# Designing a minibinder against a Ruegeria ankyrin repeat domain-containing protein

Target sequence: MSEDETQPRVKPDAPVSAKPPKFSELDVTGPAYYGDVAALDRRIADGIDINRTDEATGLSALHVAVGTNNLALTKTLVEEHGAEFFADRFGRWPSLIAIECEVSDELSDYIVSAEAQFLGLSDQD

Starting binder: QLEELYKEIAKDFSPEEIKEILKEAYRAWVRENYPGSYFPPGPGGDEPPPIDYEALEEYIRQAVEKYKEKKKQ

All structures and binding outcomes here are computed, not measured.

## Variant 1

Ile18→Val/Ile51→Val shortens two binder side chains. Ile18, in helix 2, grazes target Leu121; Ile51, in the long loop, pairs backbones with target Phe90 and rests on Gly91, Arg92 and Leu96.

The variant is predicted to bind more tightly and becomes the current lead. Val51 keeps these contacts, Val18 has no steady partner, and binder Tyr6 and Tyr26 gain hydrogen bonds to target Glu115 and Ser95. Trimming may let the helices settle, though neither substitution can be credited alone.

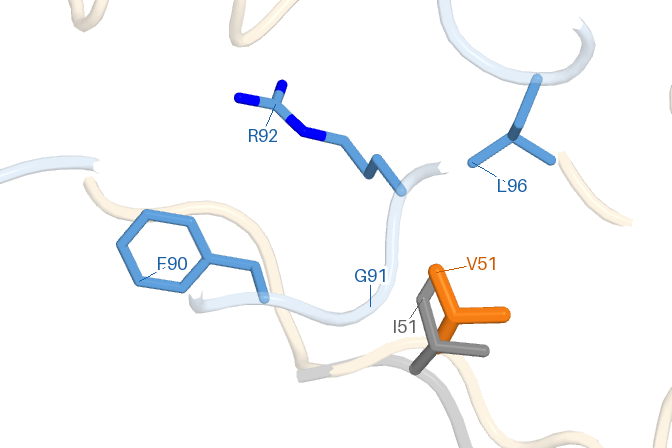
Ile51→Val (old side chain gray, new orange) beside target Phe90, Gly91, Arg92 and Leu96 (blue). Here and below, any dashes link polar atoms that lie close in one sampled model; some don't hold up in repeat predictions, and the text doesn't count them.

## Variant 2

Tyr34→Asn/Phe39→Tyr alters the loop. Tyr34 lies against target Arg92 and Glu100, while Phe39 nestles among target Leu59, His63, Val64, Gly67, Ile97 and Cys101.

Predicted binding is weaker. Asn34 loses contact, and Tyr39 hydrogen-bonds to target Asp88 but leaves His63, Val64 and Gly67. This largely nonpolar pocket may accommodate a hydroxyl poorly.

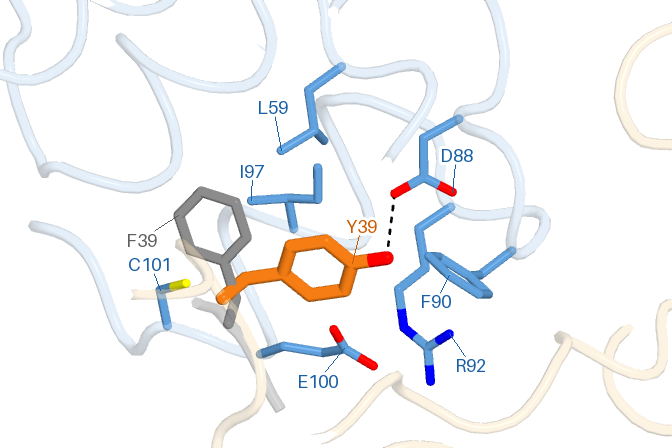
Phe39→Tyr with target Leu59, Asp88, Ile97 and Cys101.

## Variant 3

Tyr26→Arg/Arg27→Glu changes helix 2. Tyr26 covers target Ser95, Leu96 and Ile99, hydrogen-bonding to the serine; Arg27 brushes Ile99.

This pair is predicted to bind far more weakly. Arg26 retains those contacts and adds a salt bridge to target Glu115, and Glu27 meets Ile99, but binder Tyr6 loses its bond to Glu115. Charges may sit badly on this greasy patch.

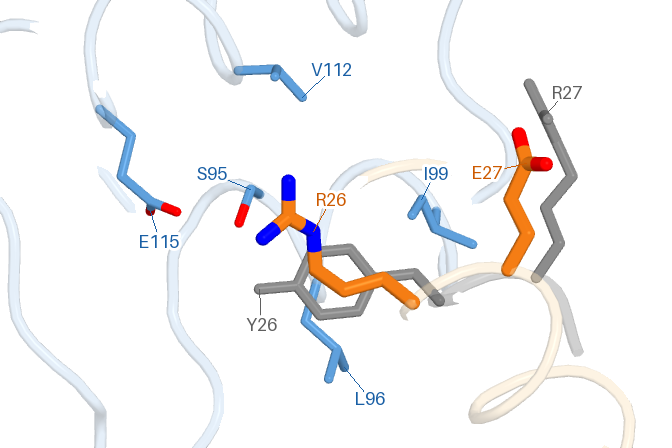
Tyr26→Arg/Arg27→Glu with target Ser95, Leu96, Ile99 and Glu115.

## Variant 4

Tyr38→Asp replaces a loop residue whose backbone hydrogen-bonds to target Glu100.

Predicted binding is far weaker, and no reliable pose emerges. A carboxylate here would plausibly be repelled by target Glu100 and Glu102.

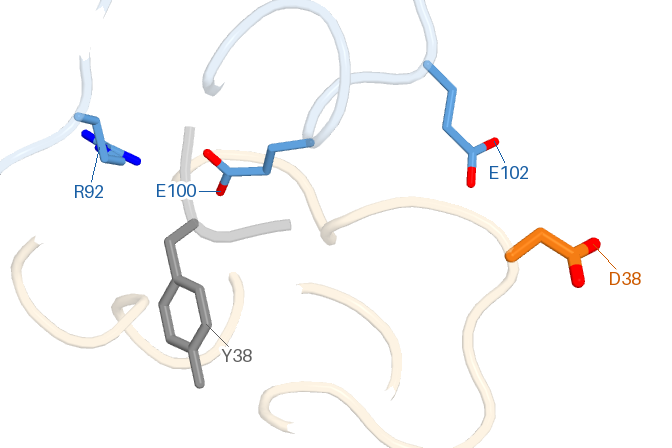
Tyr38→Asp, overlaid on the earlier pose, near target Arg92, Glu100 and Glu102.

## Variant 5

In Lys23→Leu/Val51→Arg, the helix 2 lysine touches target Ile99, hydrogen-bonds to Ser108 and forms a salt bridge with Asp109. Val51 holds the backbone pairing with target Phe90.

The result is predicted to bind much more weakly. Leu23 still packs but cannot make polar bonds. Arg51 reaches target Glu100, yet loses the backbone pairing and brings positive charge close to target Arg92. Either change could be costly.

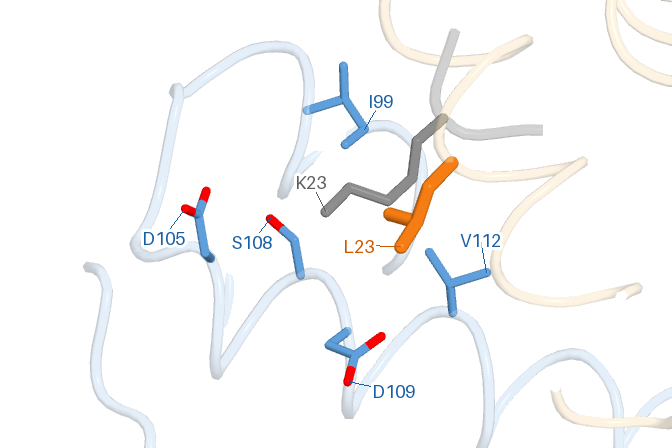
Lys23→Leu with target Ile99, Ser108, Asp109 and Val112.

## Variant 6

Tyr6→Trp/Pro48→Ser affects separate regions. Tyr6, in helix 1, lies on target Glu115, Ala116 and Leu119 and hydrogen-bonds to Glu115; loop residue Pro48 rests on target Phe90 and Arg92.

Binding is predicted to be far weaker, without a dependable pose. Tryptophan may be too bulky, or serine too polar and flexible.

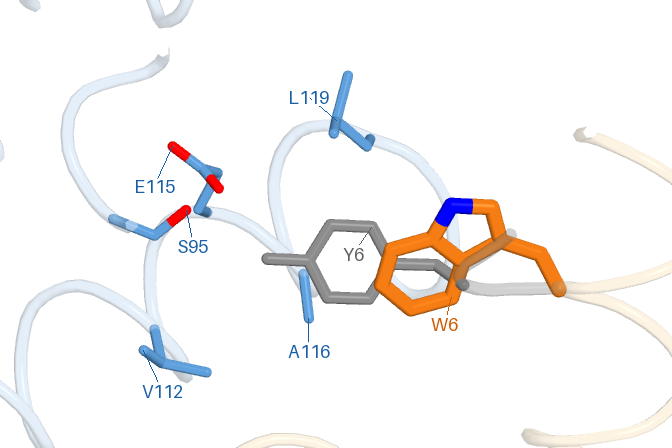
Tyr6→Trp, overlaid on the earlier pose, near target Glu115, Ala116 and Leu119.

## Variant 7

Leu2→Ile/Phe39→Tyr combines the pocket substitution with one in helix 1, where Leu2 touches target Trp93 and Leu119.

This variant is predicted to bind far more weakly. The binder shifts, Ile2 disengages, and Tyr39 only skims target Cys101. Tyrosine again fails to sit as phenylalanine does, although Ile2 may share the blame.

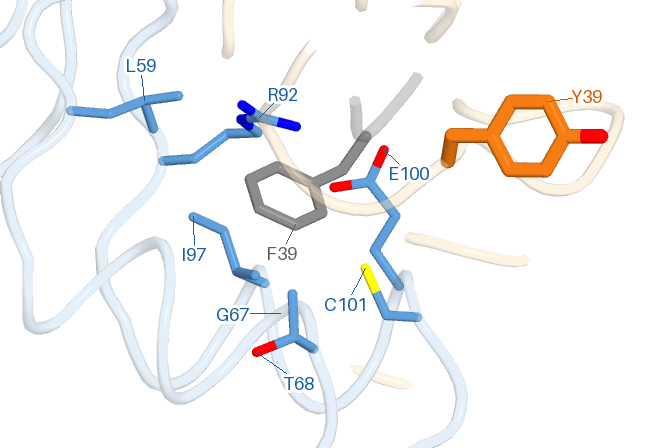
Phe39→Tyr with target Leu59, Gly67, Ile97 and Cys101.

## Variant 8

Tyr26→Trp enlarges the ring lying over target Ser95, Leu96 and Ile99.

Predicted binding is essentially unchanged, so the current lead stays. Trp26 reproduces the packing and the hydrogen bond to Ser95, suggesting room for extra bulk but little reward.

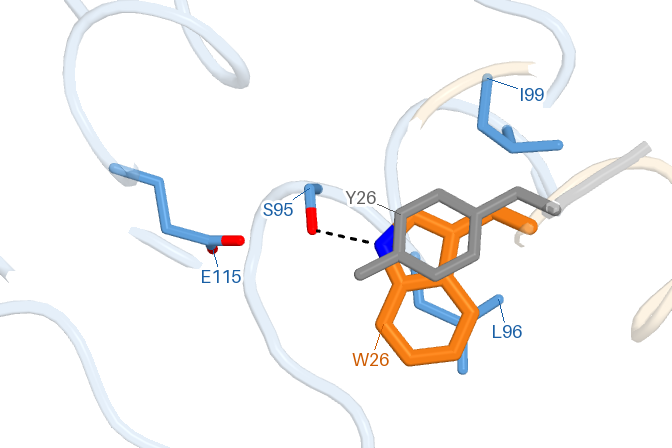
Tyr26→Trp with target Ser95, Leu96 and Ile99.

## Variant 9

Tyr38→Thr/Tyr53→Glu removes two rings. Tyr38 binds target Glu100 through its backbone; Tyr53, in helix 3, hydrogen-bonds to target Trp93 and the Gly91 backbone.

Weaker binding is predicted. Thr38 keeps its backbone bond and adds a side-chain bond to Glu100, though binder Phe39 loses its own. Glu53 has no steady contact, and the missing tyrosine bonds may be the larger cost.

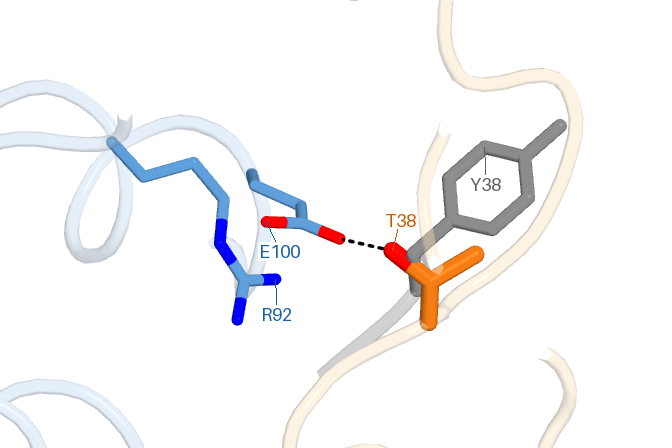
Tyr38→Thr with target Arg92 and Glu100.

## Variant 10

Tyr26→Leu puts an aliphatic side chain where the ring covers target Ser95, Leu96 and Ile99 and hydrogen-bonds to Ser95.

It is predicted to bind more tightly and becomes the current lead. The hydrogen bond disappears, but the packing remains, and binder Trp29 and Val30 join in on target Leu96, with Val30 also reaching Ile99. A compact hydrophobe probably lets helix 2 lie closer.

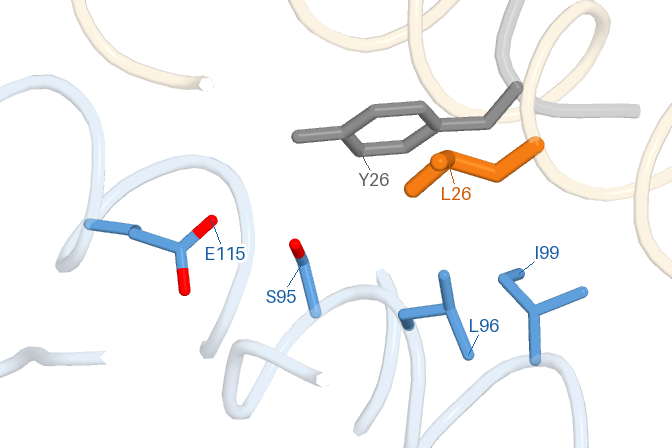
Tyr26→Leu with target Ser95, Leu96 and Ile99.

## Variant 11

Tyr6→Val/Phe39→Glu replaces two aromatics. Tyr6 now spans target Val112, Glu115, Ala116, Leu119 and Leu121, and Phe39 fills the pocket around target Val64.

Predicted binding becomes far weaker. The pose moves, Val6 reaches only target Leu119, and Glu39 scarcely meets Cys101. Valine seems too short, and burying a carboxylate in a nonpolar pocket is generally unfavorable.

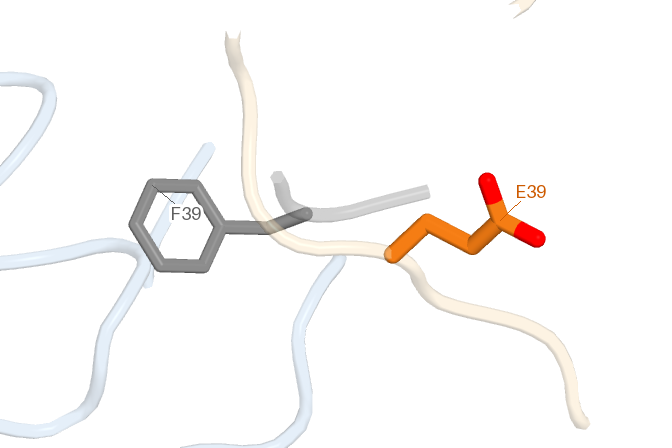
Phe39→Glu, with the earlier binder overlaid on the new pose and no target residue near enough to draw.

## Variant 12

Tyr34→Ser shrinks the loop side chain resting on target Arg92 and Glu100.

The variant is predicted to bind more weakly. Ser34 hydrogen-bonds to Glu100 but loses the packing, and binder Tyr6 and Leu26 also shed contacts. A small polar group apparently cannot replace the whole tyrosine.

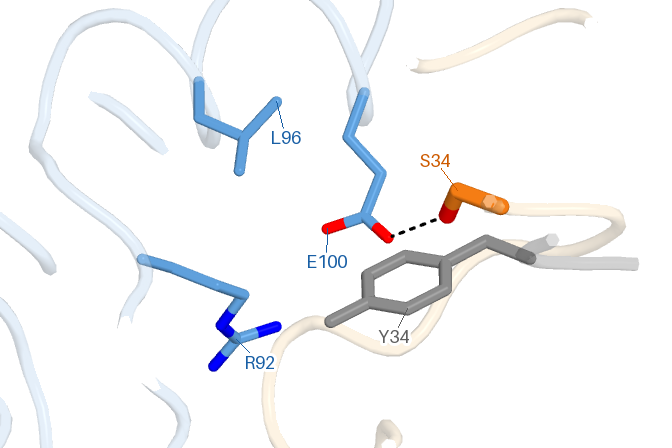
Tyr34→Ser with target Arg92, Leu96 and Glu100.

## Variant 13

Lys19→Trp/Tyr38→Trp introduces two large rings. Lys19, in helix 2, lies against target Asp109 and Val112; Tyr38 has its backbone bond to target Glu100.

Much weaker binding is predicted. Trp38 keeps that bond and adds one to target Arg92. Trp19 trades target Asp109 for Ser113, while binder Tyr6 and Lys23 lose contacts. Bulk and lost positive charge at 19 may be responsible, but Trp38 cannot be excluded.

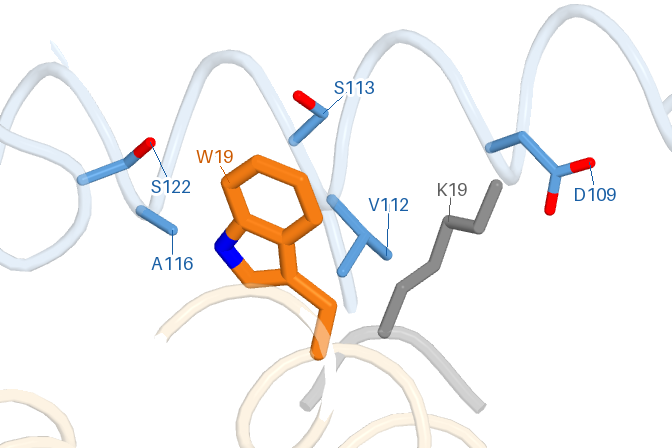
Lys19→Trp with target Asp109, Val112 and Ser113.

## Variant 14

Tyr34→Phe removes only the hydroxyl from the ring on target Arg92 and Glu100.

This is predicted to bind more weakly. Phe34 keeps both contacts and adds target Leu96, while binder Tyr6 slips off target Val112 and Leu121. The local contacts do not explain the loss; taken with Ser34, it suggests that ring and hydroxyl both matter.

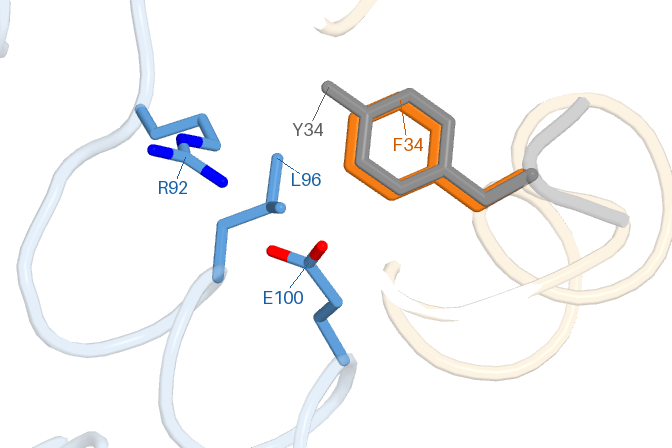
Tyr34→Phe with target Arg92, Leu96 and Glu100.

## Variant 15

Leu2→Met/Pro48→Val keeps both positions nonpolar. Leu2 touches target Trp93 and Glu115, and Pro48 sits on target Phe90 and Arg92.

Tighter binding is predicted, making this the current lead. Met2 retains only Trp93, Val48 keeps proline's partners, and binder Glu47 leaves Phe90. The contacts reveal neither why the pair helps nor which substitution matters.

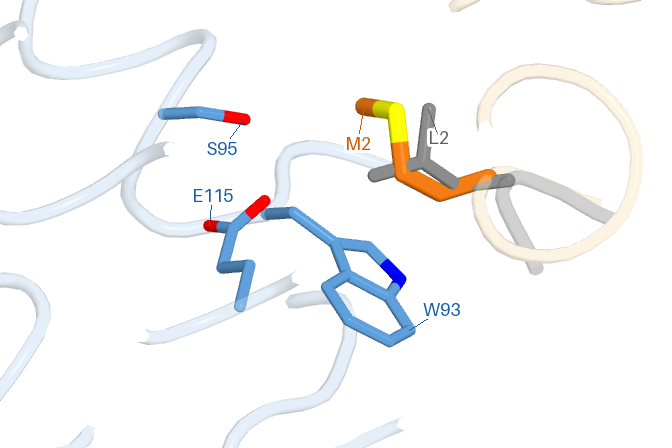
Leu2→Met with target Trp93, Ser95 and Glu115.

## Variant 16

Pro15→Ser/Glu57→Gln changes residues in helices 2 and 3 that have no steady target contact.

Predicted binding stays about the same, and the current lead is retained. Ser15 hydrogen-bonds to the backbone of target Asp123, while Gln57 remains uninvolved. A bond to the target's probably flexible tail may be worth little.

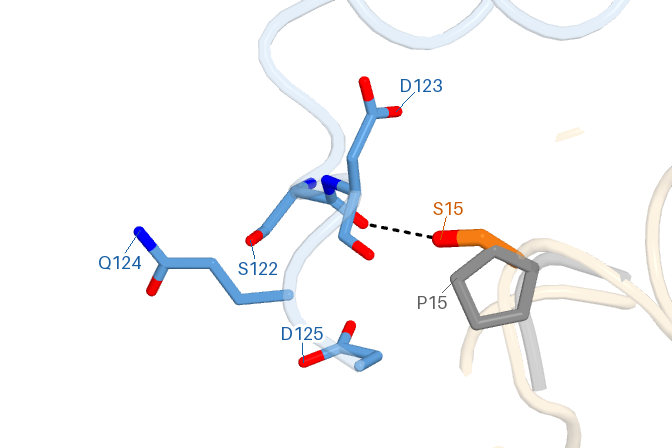
Pro15→Ser beside target residues Ser122 to Asp125.

## Variant 17

Tyr6→Val/Glu32→Lys revisits helix 1, where Tyr6 packs broadly and hydrogen-bonds to target Glu115 and the Val112 backbone. Glu32, in helix 2, has no steady partner.

The pair is predicted to bind more weakly. Val6 touches only target Ala116 and Leu119 and forms neither bond. Since Lys32 stays off the interface, losing tyrosine is the likelier cause.

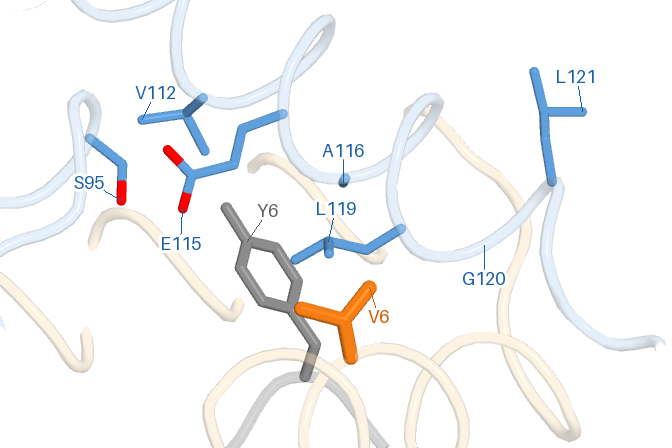
Tyr6→Val with target Val112, Glu115, Ala116, Leu119 and Leu121.

## What the target favors

Variant 15 is the best design, carrying Leu2→Met/Ile18→Val/Tyr26→Leu/Pro48→Val/Ile51→Val. It is predicted to bind far more tightly than the starting binder, with a confidently modelled interface.

Final binder: QMEELYKEIAKDFSPEEVKEILKEALRAWVRENYPGSYFPPGPGGDEVPPVDYEALEEYIRQAVEKYKEKKKQ

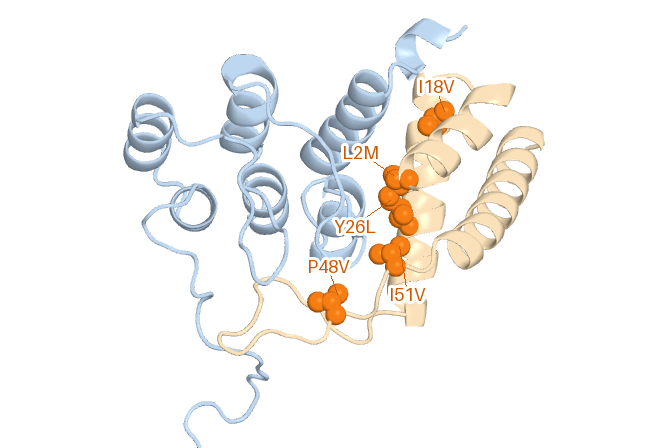
The final complex, with the target pale blue, the binder pale orange and the substituted side chains as orange spheres.

Along the binder's helices, the predictions favor tyrosine at 6, reaching target Val112 and Glu115, and a compact hydrophobe at 26 over target Leu96 and Ile99, the only gain traced to a single substitution. Lysines at 19 and 23 appear to suit the area around target Asp109, and Tyr53 the Gly91 backbone. Methionine at 2 is compatible with target Trp93.

In the binder's loop, they favor phenylalanine at 39 in the nonpolar pocket, tyrosine at 34 against target Arg92 and Glu100, and small nonpolar residues at 48 and 51, preserving the backbone pairing with target Phe90.

They disfavor aspartate at 38 and serine or phenylalanine at 34. Paired substitutions also caution against polar groups at 39, arginine at 26 or 51, and valine or tryptophan at 6. Added hydrogen bonds and salt bridges repeatedly fail to improve predicted binding when established contacts are lost.